Shaping a nanobody against a DUF167 protein

The target is a DUF167 domain-containing protein, or possibly one domain of it, from unclassified Candidatus Aminicenantes.

Target sequence: MARMLAVKAQPRSKSPGVEELGPDRFRVRVRAAPEKGKANAEIAERLAAHLGVSPSRLSLVRGAASSRKLFRLET

The binder is a nanobody of 122 residues, starting from this sequence: QVQLQESGGGSVQPGGSLTLSCAASGYTSSIFMMGWFRQAPGKENEGVAAIYLDFDVTTYADSVKGRFTISRDNAKDTVYLRMNSLKPEDTAIYYCASRSLSPGRRRESRYWGQGTQVTVSS

The predicted pose of the binder on its target:
């Protein structure tokens, strides 16, 4: 089964980064603004880098317009 | 803490259907994921299906996609596994499982039911 990652997003951050909140749960701070998917793209990139995987292995499953997001990590 | 009780197992012929239920009780507000695992004789446990309760997102093992459907009731304390087009290879003990977060500790706890037998044979 695919692994699911829950994200609390913080756009427009002066201090970008990834914080682990628990098993498969993260706060991701990004510089990008939330509109037009810019924040979502940066979230995926930073989360992938944090996990040591390619961004192509992450897909946003829920919460495109929400601060609470769910990503699928493909095998 | 959390208790899980499965029901609905039984014997069916190949091609048949069964629906399993799993009722959660105790501190159920902490549950973020419920799902089903199975163990056949001589095989390792395998994940079958899971649902992320807050997001209402489901995931399935490749071996059951298109045949099995996980769902939950409106109270969010019971999940179901509808199993269609059953094969002899689906014969196993099916376990309900849950994952909960401890408030303020950032740790998860996992809970298992007792299991319910599903047998698919002529």
């Amino acid at each position: 089964m695919a692994r699911m990652l829950a994200v609390k997003a913080q756009p427009r951050s002066k201090s970008p980064g990834v914080e682990e909140l628990g098993p498969d749960r993260f706060r991701v701070r990004v510089r990008a603004a939330p509109e037009k998917g810019k924040a979502n793209a940066e979230i995926a990139e930073r989360l992938a880098a944090h996990l040591g995987v390619s961004p192509s292995r992450l897909s946003l499953v829920r919460g495109a317009a929400s601060s609470r997001k769910l990503f699928r990590l493909e095998t | 803490q959390v208790q899980l009780q499965e029901s609905g197992g039984g014997s069916v012929q190949p091609g048949g259907s069964l629906t399993l239920s799993c009722a959660a009780s105790g501190y159920t507000s902490s549950i973020f994921m419920m799902g089903w695992f199975r163990q056949a004789p001589g095989k390792e446990n395998e994940g079958v299906a899971a649902i992320y309760l807050d997001f209402d997102v489901t995931t399935y093992a490749d071996s059951v996609k298109g045949r099995f459907t996980i769902s939950r009731d409106n109270a969010k304390d019971t999940v179901y596994l509808r199993m269609n087009s059953l094969k002899p290879e689906d014969t196993a003990i099916y376990y309900c499982a849950s994952r909960s977060l401890s408030p303020g500790r950032r740790r998860e706890s996992r809970y298992w039911g007792q299991g319910t037998q599903v047998t698919v044979s002529s």

Residues are numbered sequentially along each chain, without an antibody numbering scheme. The site spans several target strands and nearby loops. In the starting design, the binder's CDR2 loop lies against the target's Met1, Met4, Ala6, Val61, Arg62 and Arg68 to Leu70, while CDR3 meets the stretch from Glu19 to Arg25. All structures and effects on binding described here are computed predictions, not measurements.

What happens when the starting design receives T59W in CDR2? The candidate ranks far lower and is dropped. The binder's Thr59 rests against the target's Met1, but with tryptophan no reliable pose emerges. The large indole may not fit where the small threonine does.

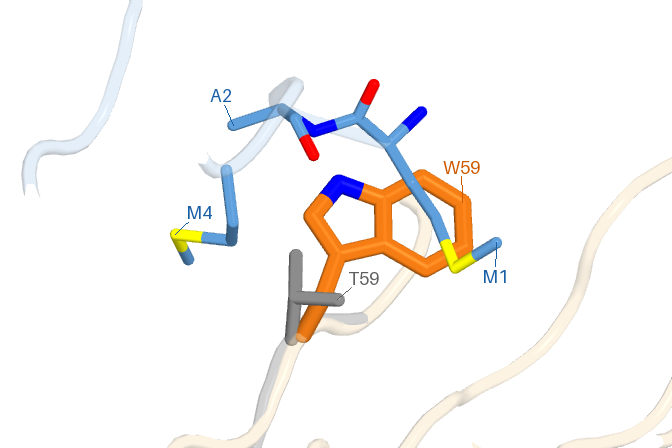
T59W laid onto the earlier pose near Met1, Ala2 and Met4, with the old side chain gray, the new one orange and target residues blue. The close-ups each come from a single predicted structure, whose polar contacts are dashed; the text counts only contacts that most of the models share.

How does F55W, also in CDR2, fare? It is predicted to stabilize the complex and is kept. Like phenylalanine, tryptophan lies against the target's Arg62, Arg68, Lys69 and Leu70. It loses Ala6, while the binder's Val57 gains the target's Met4. The broader ring plausibly covers more of the leucine and the hydrocarbon stems of the basic residues.

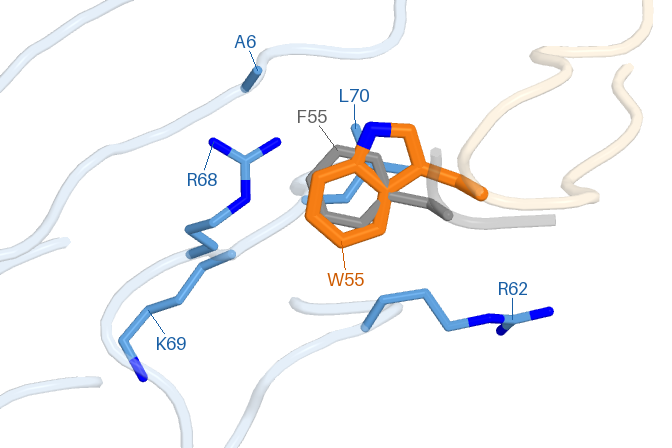
F55W among the target's Ala6, Arg62, Arg68, Lys69 and Leu70.

What about E108D, which shortens a CDR3 acid? Predicted binding is weaker, so glutamate stays. The side chain trades contact with the target's Pro23 for packing and a salt bridge with Arg25. The binder's Phe32 also reaches Arg25, and its Trp55 and Arg99 gain hydrogen bonds to the target backbone. These gains leave the decline unexplained.

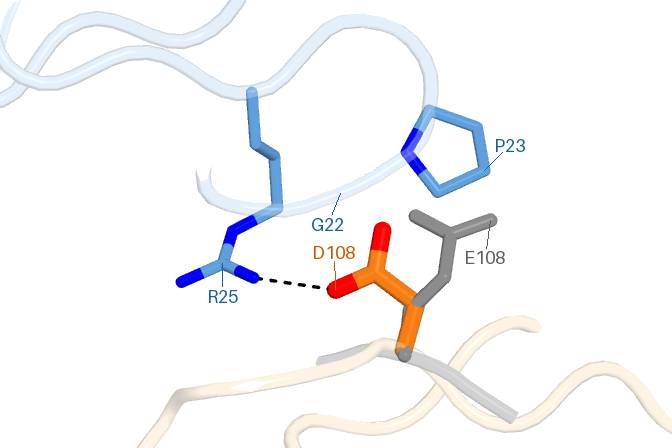
E108D near the target's Gly22, Pro23 and Arg25, with the old binder laid onto the new pose.

What follows from pairing F32W in CDR1 with D54E in CDR2? The candidate ranks higher, and both changes carry forward. In the best design so far, neither old residue holds a steady contact. Now Trp32 reaches the target's Ala6 and Arg25, and Glu54 packs against Arg68 and forms a salt bridge with it. The binder's Trp55 regains Ala6 and hydrogen-bonds to the Arg68 backbone, while Thr59 replaces Val57 against Met4. Extra reach may help at both positions, but their contributions cannot be separated.

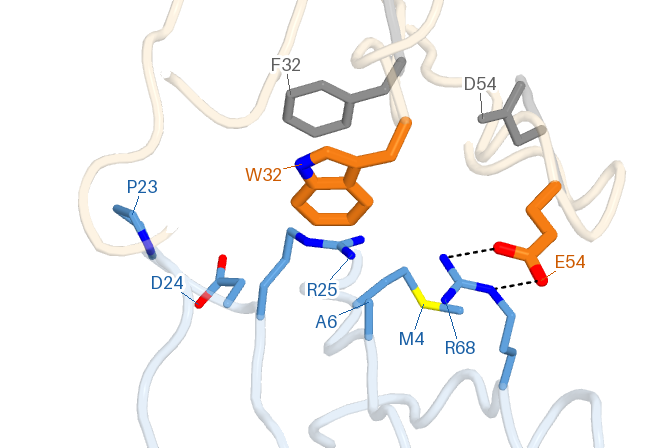
F32W and D54E with target residues including Ala6, Arg25 and Arg68.

Does R105K in CDR3 make a difference? Predicted binding is essentially unchanged, and arginine stays. Neither side chain holds a steady contact with the target, so exchanging one positive residue for another probably leaves the interface undisturbed.

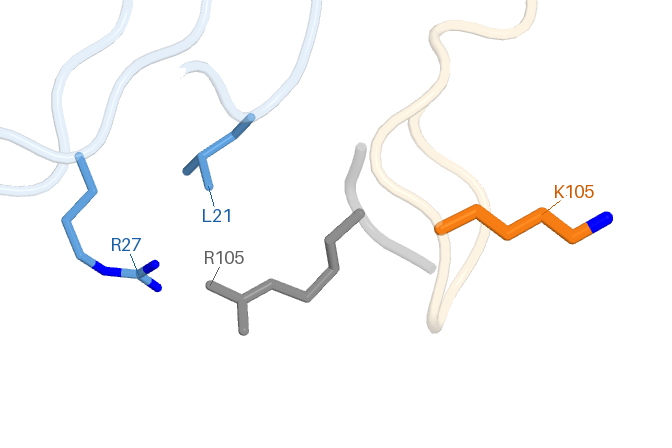
R105K with the target's Leu21 and Arg27.

How does the complex respond to W55Q? The change is predicted to impair binding severely and is discarded. The binder's Trp55 covers the target's Ala6, Arg62, Arg68, Lys69 and Leu70, whereas glutamine yields no dependable pose. Glutamine can donate a hydrogen bond too, but likely cannot replace the broad ring surface.

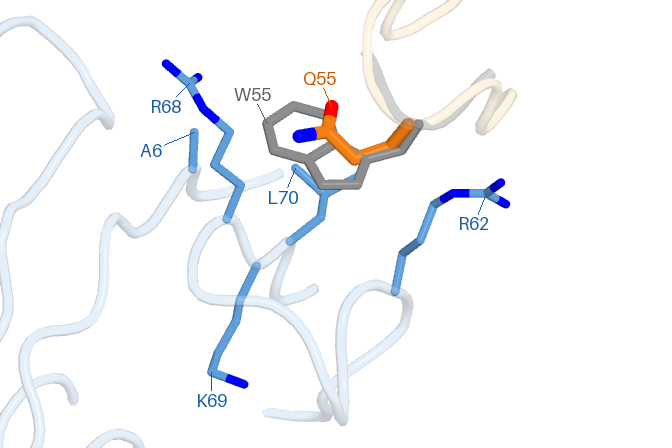
W55Q beside the target's Ala6, Arg62, Arg68, Lys69 and Leu70.

What does Y52M do in CDR2? This candidate is expected to be a much weaker binder. Methionine touches the target's Met4 and Leu70 just as tyrosine does, but the binder's Ala50 loses Met1, Glu54 loses its packing against Arg68, and Trp55 loses its hydrogen bond. Tyr52 is retained, and its rigid ring may support the surrounding loop in a way a flexible chain cannot.

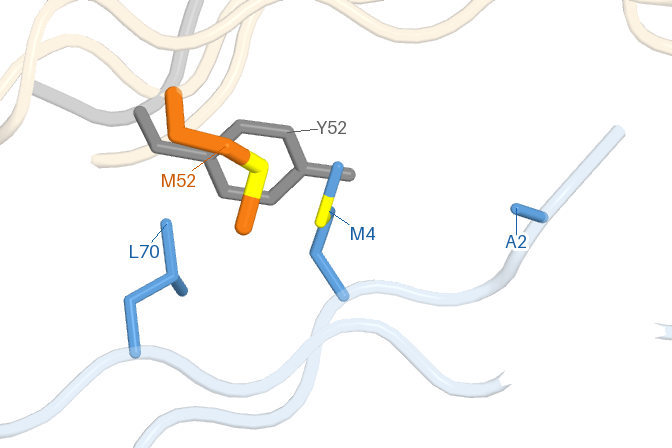
Y52M near the target's Ala2, Met4 and Leu70.

Where do Y52P and T59S together leave the design? It ranks far lower, and neither change is kept. The binder's Tyr52 and Thr59 both touch the target's Met4, with Tyr52 also on Leu70, but the candidate has no convincing pose. Proline removes the aromatic ring and constrains the backbone, and serine lacks threonine's methyl group. Either could contribute.

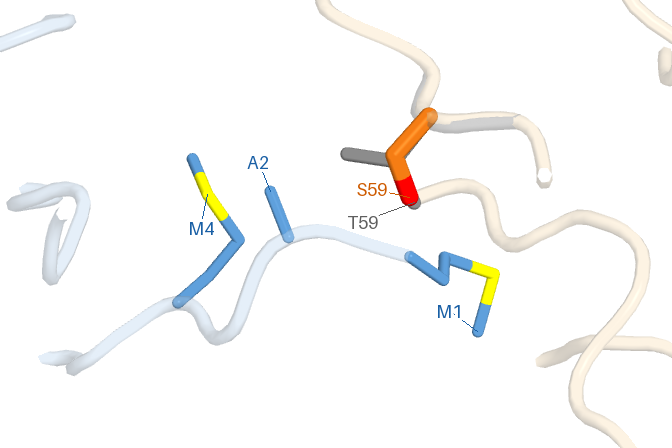
T59S laid onto the earlier pose near the target's Met1, Ala2 and Met4.

What is the effect of Y52R? It is predicted to destabilize the complex greatly, so tyrosine remains. No trustworthy pose is found. Arginine would bring a charge to the spot where tyrosine meets the target's hydrophobic Met4 and Leu70, which is probably a poor match.

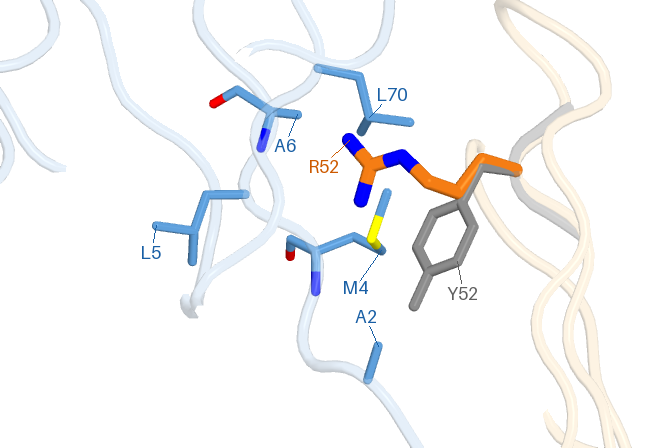
Y52R laid onto the earlier pose, with target residues including Met4, Ala6 and Leu70.

How does W55Y, one aromatic for another, compare? Predicted binding is much weaker, and tryptophan stays. Tyrosine keeps the target's Ala6, Lys69 and Leu70, and its backbone hydrogen-bonds to Arg62. However, it loses packing against both Arg62 and Arg68, along with the bond to the Arg68 backbone. Phenylalanine reaches both arginines in the starting design, so ring size alone is an unlikely explanation, and the hydroxyl may also fit poorly.

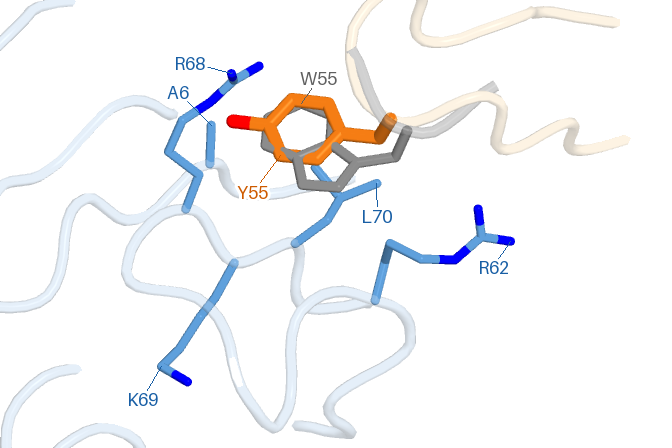
W55Y among the target's Ala6, Arg62, Arg68, Lys69 and Leu70.

And what of Y52K? The candidate ranks far lower and is set aside. Tyrosine's contacts with the target's Met4 and Leu70 give way to an uncertain pose. Since uncharged methionine also fares badly here, the missing ring may matter as well as the added charge.

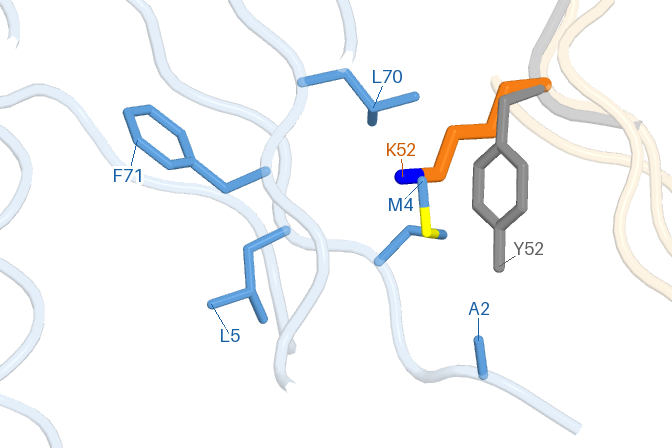
Y52K laid onto the earlier pose, with target residues including Met4, Leu70 and Phe71.

What comes of combining V57L in CDR2 with R106E in CDR3? The pair is predicted to impair binding and is not adopted. Leucine keeps valine's contacts with the target's Arg62 and Leu70 and adds Met4, while the backbone of the binder's Trp55 gains a hydrogen bond to Arg62. Residue 106 only grazes the target's Leu21 before and after. The contacts do not explain the loss, and neither change can be singled out.

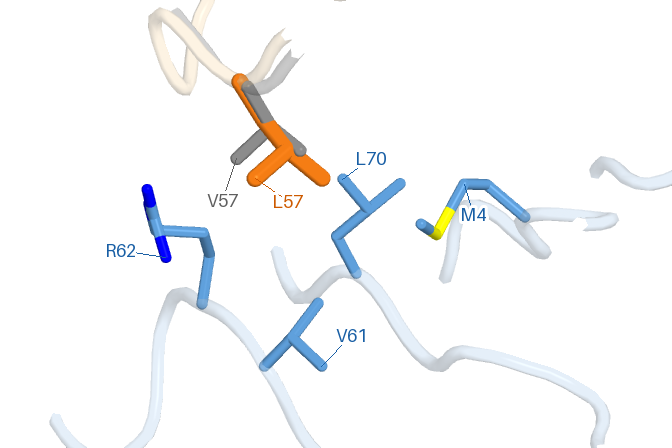
V57L near the target's Met4, Val61, Arg62 and Leu70.

What if the change is R105L? The ranking hardly moves, and the best design so far stands. Leucine, like arginine, makes no lasting contact with the target. Even removing the charge has little effect, suggesting that this side chain contributes little to the interface.

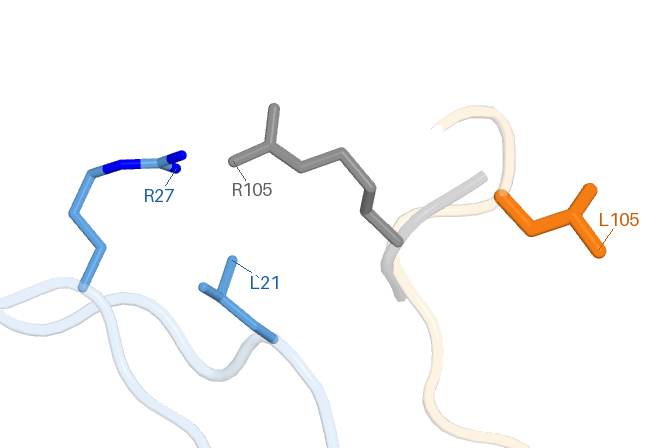
R105L with the target's Leu21 and Arg27.

How does R110T in CDR3 turn out? The candidate is expected to be a much stronger binder and becomes the best design so far. Arg110 has no steady contact, and threonine merely brushes the target's Pro23. The gains lie elsewhere: the binder's Arg99 packs against Pro23, and its Arg107 lies against Gly22 and forms a salt bridge with Glu20. Removing a long, charged side chain may let CDR3 settle more favorably onto the target.

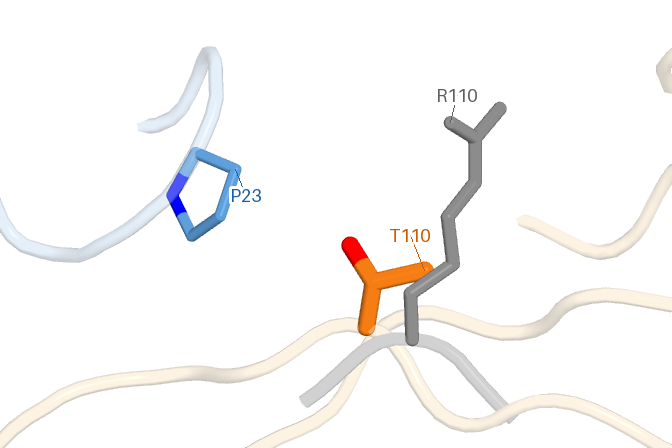
R110T beside the target's Pro23.

What does E108T do in this new setting? It ranks lower, so glutamate stays. The binder's Glu108 now packs against the target's Leu21 and Arg25, forms a salt bridge with Arg25, and shares a backbone-to-backbone hydrogen bond with Leu21. Threonine keeps only that backbone bond. The binder's Arg107 also trades its Glu20 salt bridge and Gly22 contact for a bond to the Glu20 backbone and packing on Leu21. Together with the aspartate result, this suggests that both length and charge count at position 108.

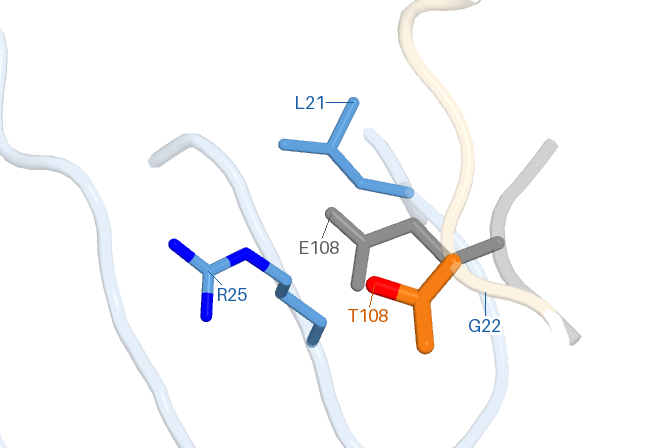
E108T near the target's Leu21, Gly22 and Arg25.

How do R107Y and E108L perform together? They are predicted to destabilize the complex sharply, and both are dropped. The salt bridges to the target's Glu20 and Arg25 disappear, as does the backbone bond to Leu21. The new side chains only skim Leu21, Gly22 and Pro23, and the binder's Arg99 loses Pro23. Uncharged bulk seems a poor substitute for paired charges, though the two effects are not separated.

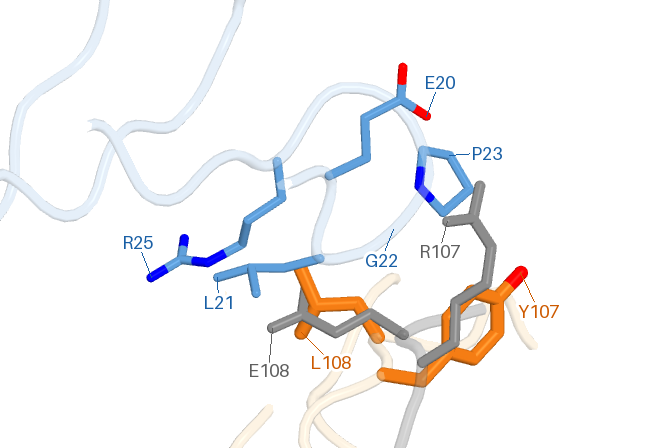
R107Y and E108L with the target's Glu20 to Pro23 and Arg25.

What results from R107H with T110Y? Predicted binding is far weaker, and the pair is discarded. Histidine gives up arginine's contacts with the target's Glu20 and Gly22, salt bridge included, and scarcely reaches Leu21. Tyr110 packs against Pro23, as does the binder's Glu108, which loses its Leu21 backbone bond and its packing on Leu21 and Arg25. Lost charge at 107, renewed bulk at 110, or both may displace the loop.

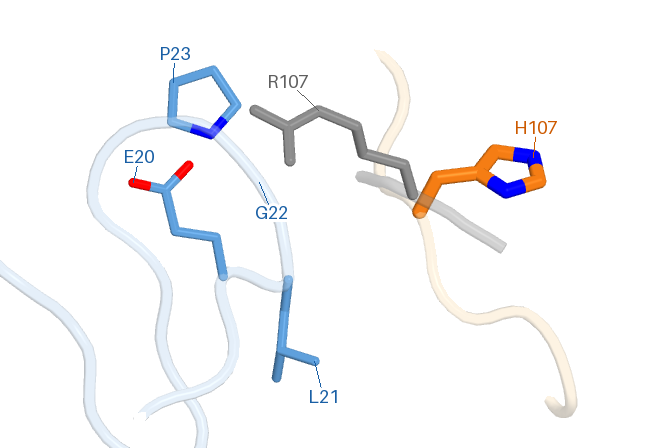
R107H beside the target's Glu20, Leu21, Gly22 and Pro23.

What does R99F bring to CDR3? The candidate ranks far lower, and arginine is retained. Phenylalanine still lies against the target's Pro23 but cannot form the salt bridge with Asp24. The binder's Arg107 also loses Gly22, and Glu108 loses its packing on Leu21, suggesting that the charge pair helps hold the loop in place.

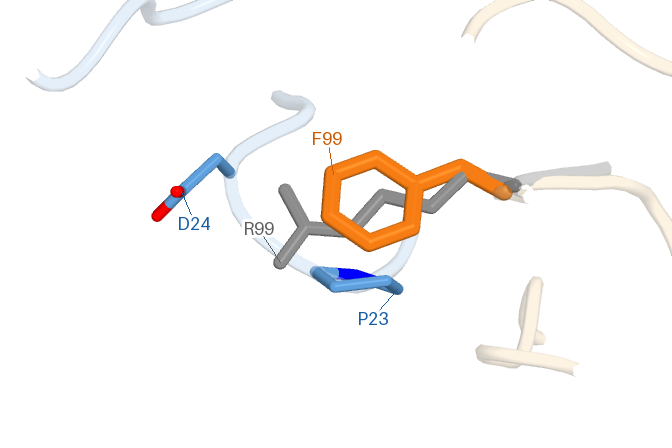
R99F near the target's Pro23 and Asp24.

How does A50K in CDR2 affect the design? Predicted binding stays about level, and alanine is kept. Both side chains touch the target's Met1. The binder's Thr59 loses Met1, while Arg107 gains a hydrogen bond to the Glu20 backbone. The target's chain end may be flexible enough to accommodate lysine.

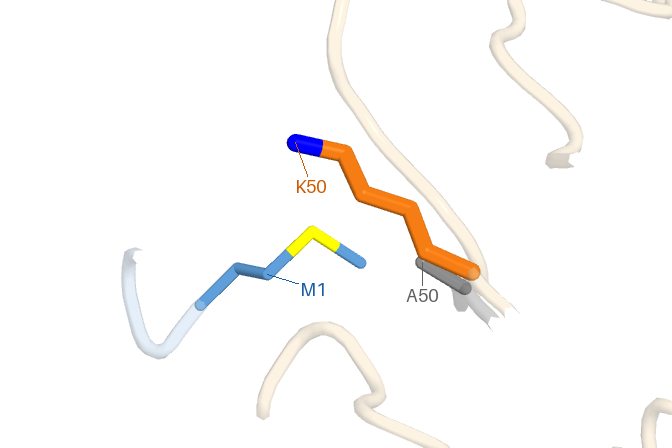
A50K beside the target's Met1.

The best design overall carries F32W, D54E, F55W and R110T. It ranks far higher than the start and has a confidently predicted interface.

Final sequence: QVQLQESGGGSVQPGGSLTLSCAASGYTSSIWMMGWFRQAPGKENEGVAAIYLEWDVTTYADSVKGRFTISRDNAKDTVYLRMNSLKPEDTAIYYCASRSLSPGRRRESTYWGQGTQVTVSS

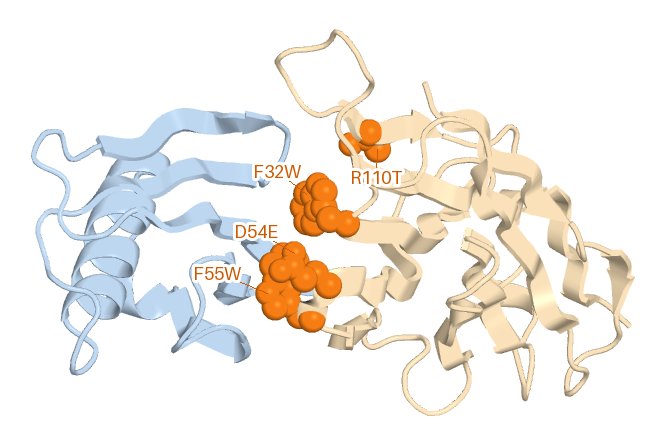
The whole final complex, with the target pale blue, the binder pale orange and side chains that differ from the start as orange spheres.

On the CDR2 side, the predictions favor two particular aromatic residues in the binder: Tyr52 against the target's Met4 and Leu70, and Trp55 across Ala6, Arg62 and Arg68 to Leu70. Around them, they favor Trp32 of CDR1 and Glu54 as a pair, reaching the target's Arg25 and Arg68 respectively, with compact Val57 and Thr59 completing the packing.

In CDR3, they favor long side chains with complementary charges: the binder's Arg99 for the target's Asp24, Arg107 for Glu20, and Glu108 for Arg25. Threonine is strongly preferred to arginine at binder position 110, apparently because it lets those neighbors engage. Positions 50 and 105 tolerate the changes tried without benefiting from them.

The predictions argue against replacing Tyr52 or Trp55, putting a bulky ring at position 59, shortening Glu108, or neutralizing the CDR3 salt bridges. They also show that added contacts alone do not ensure a higher ranking, so each change is best judged by what happens across the whole interface.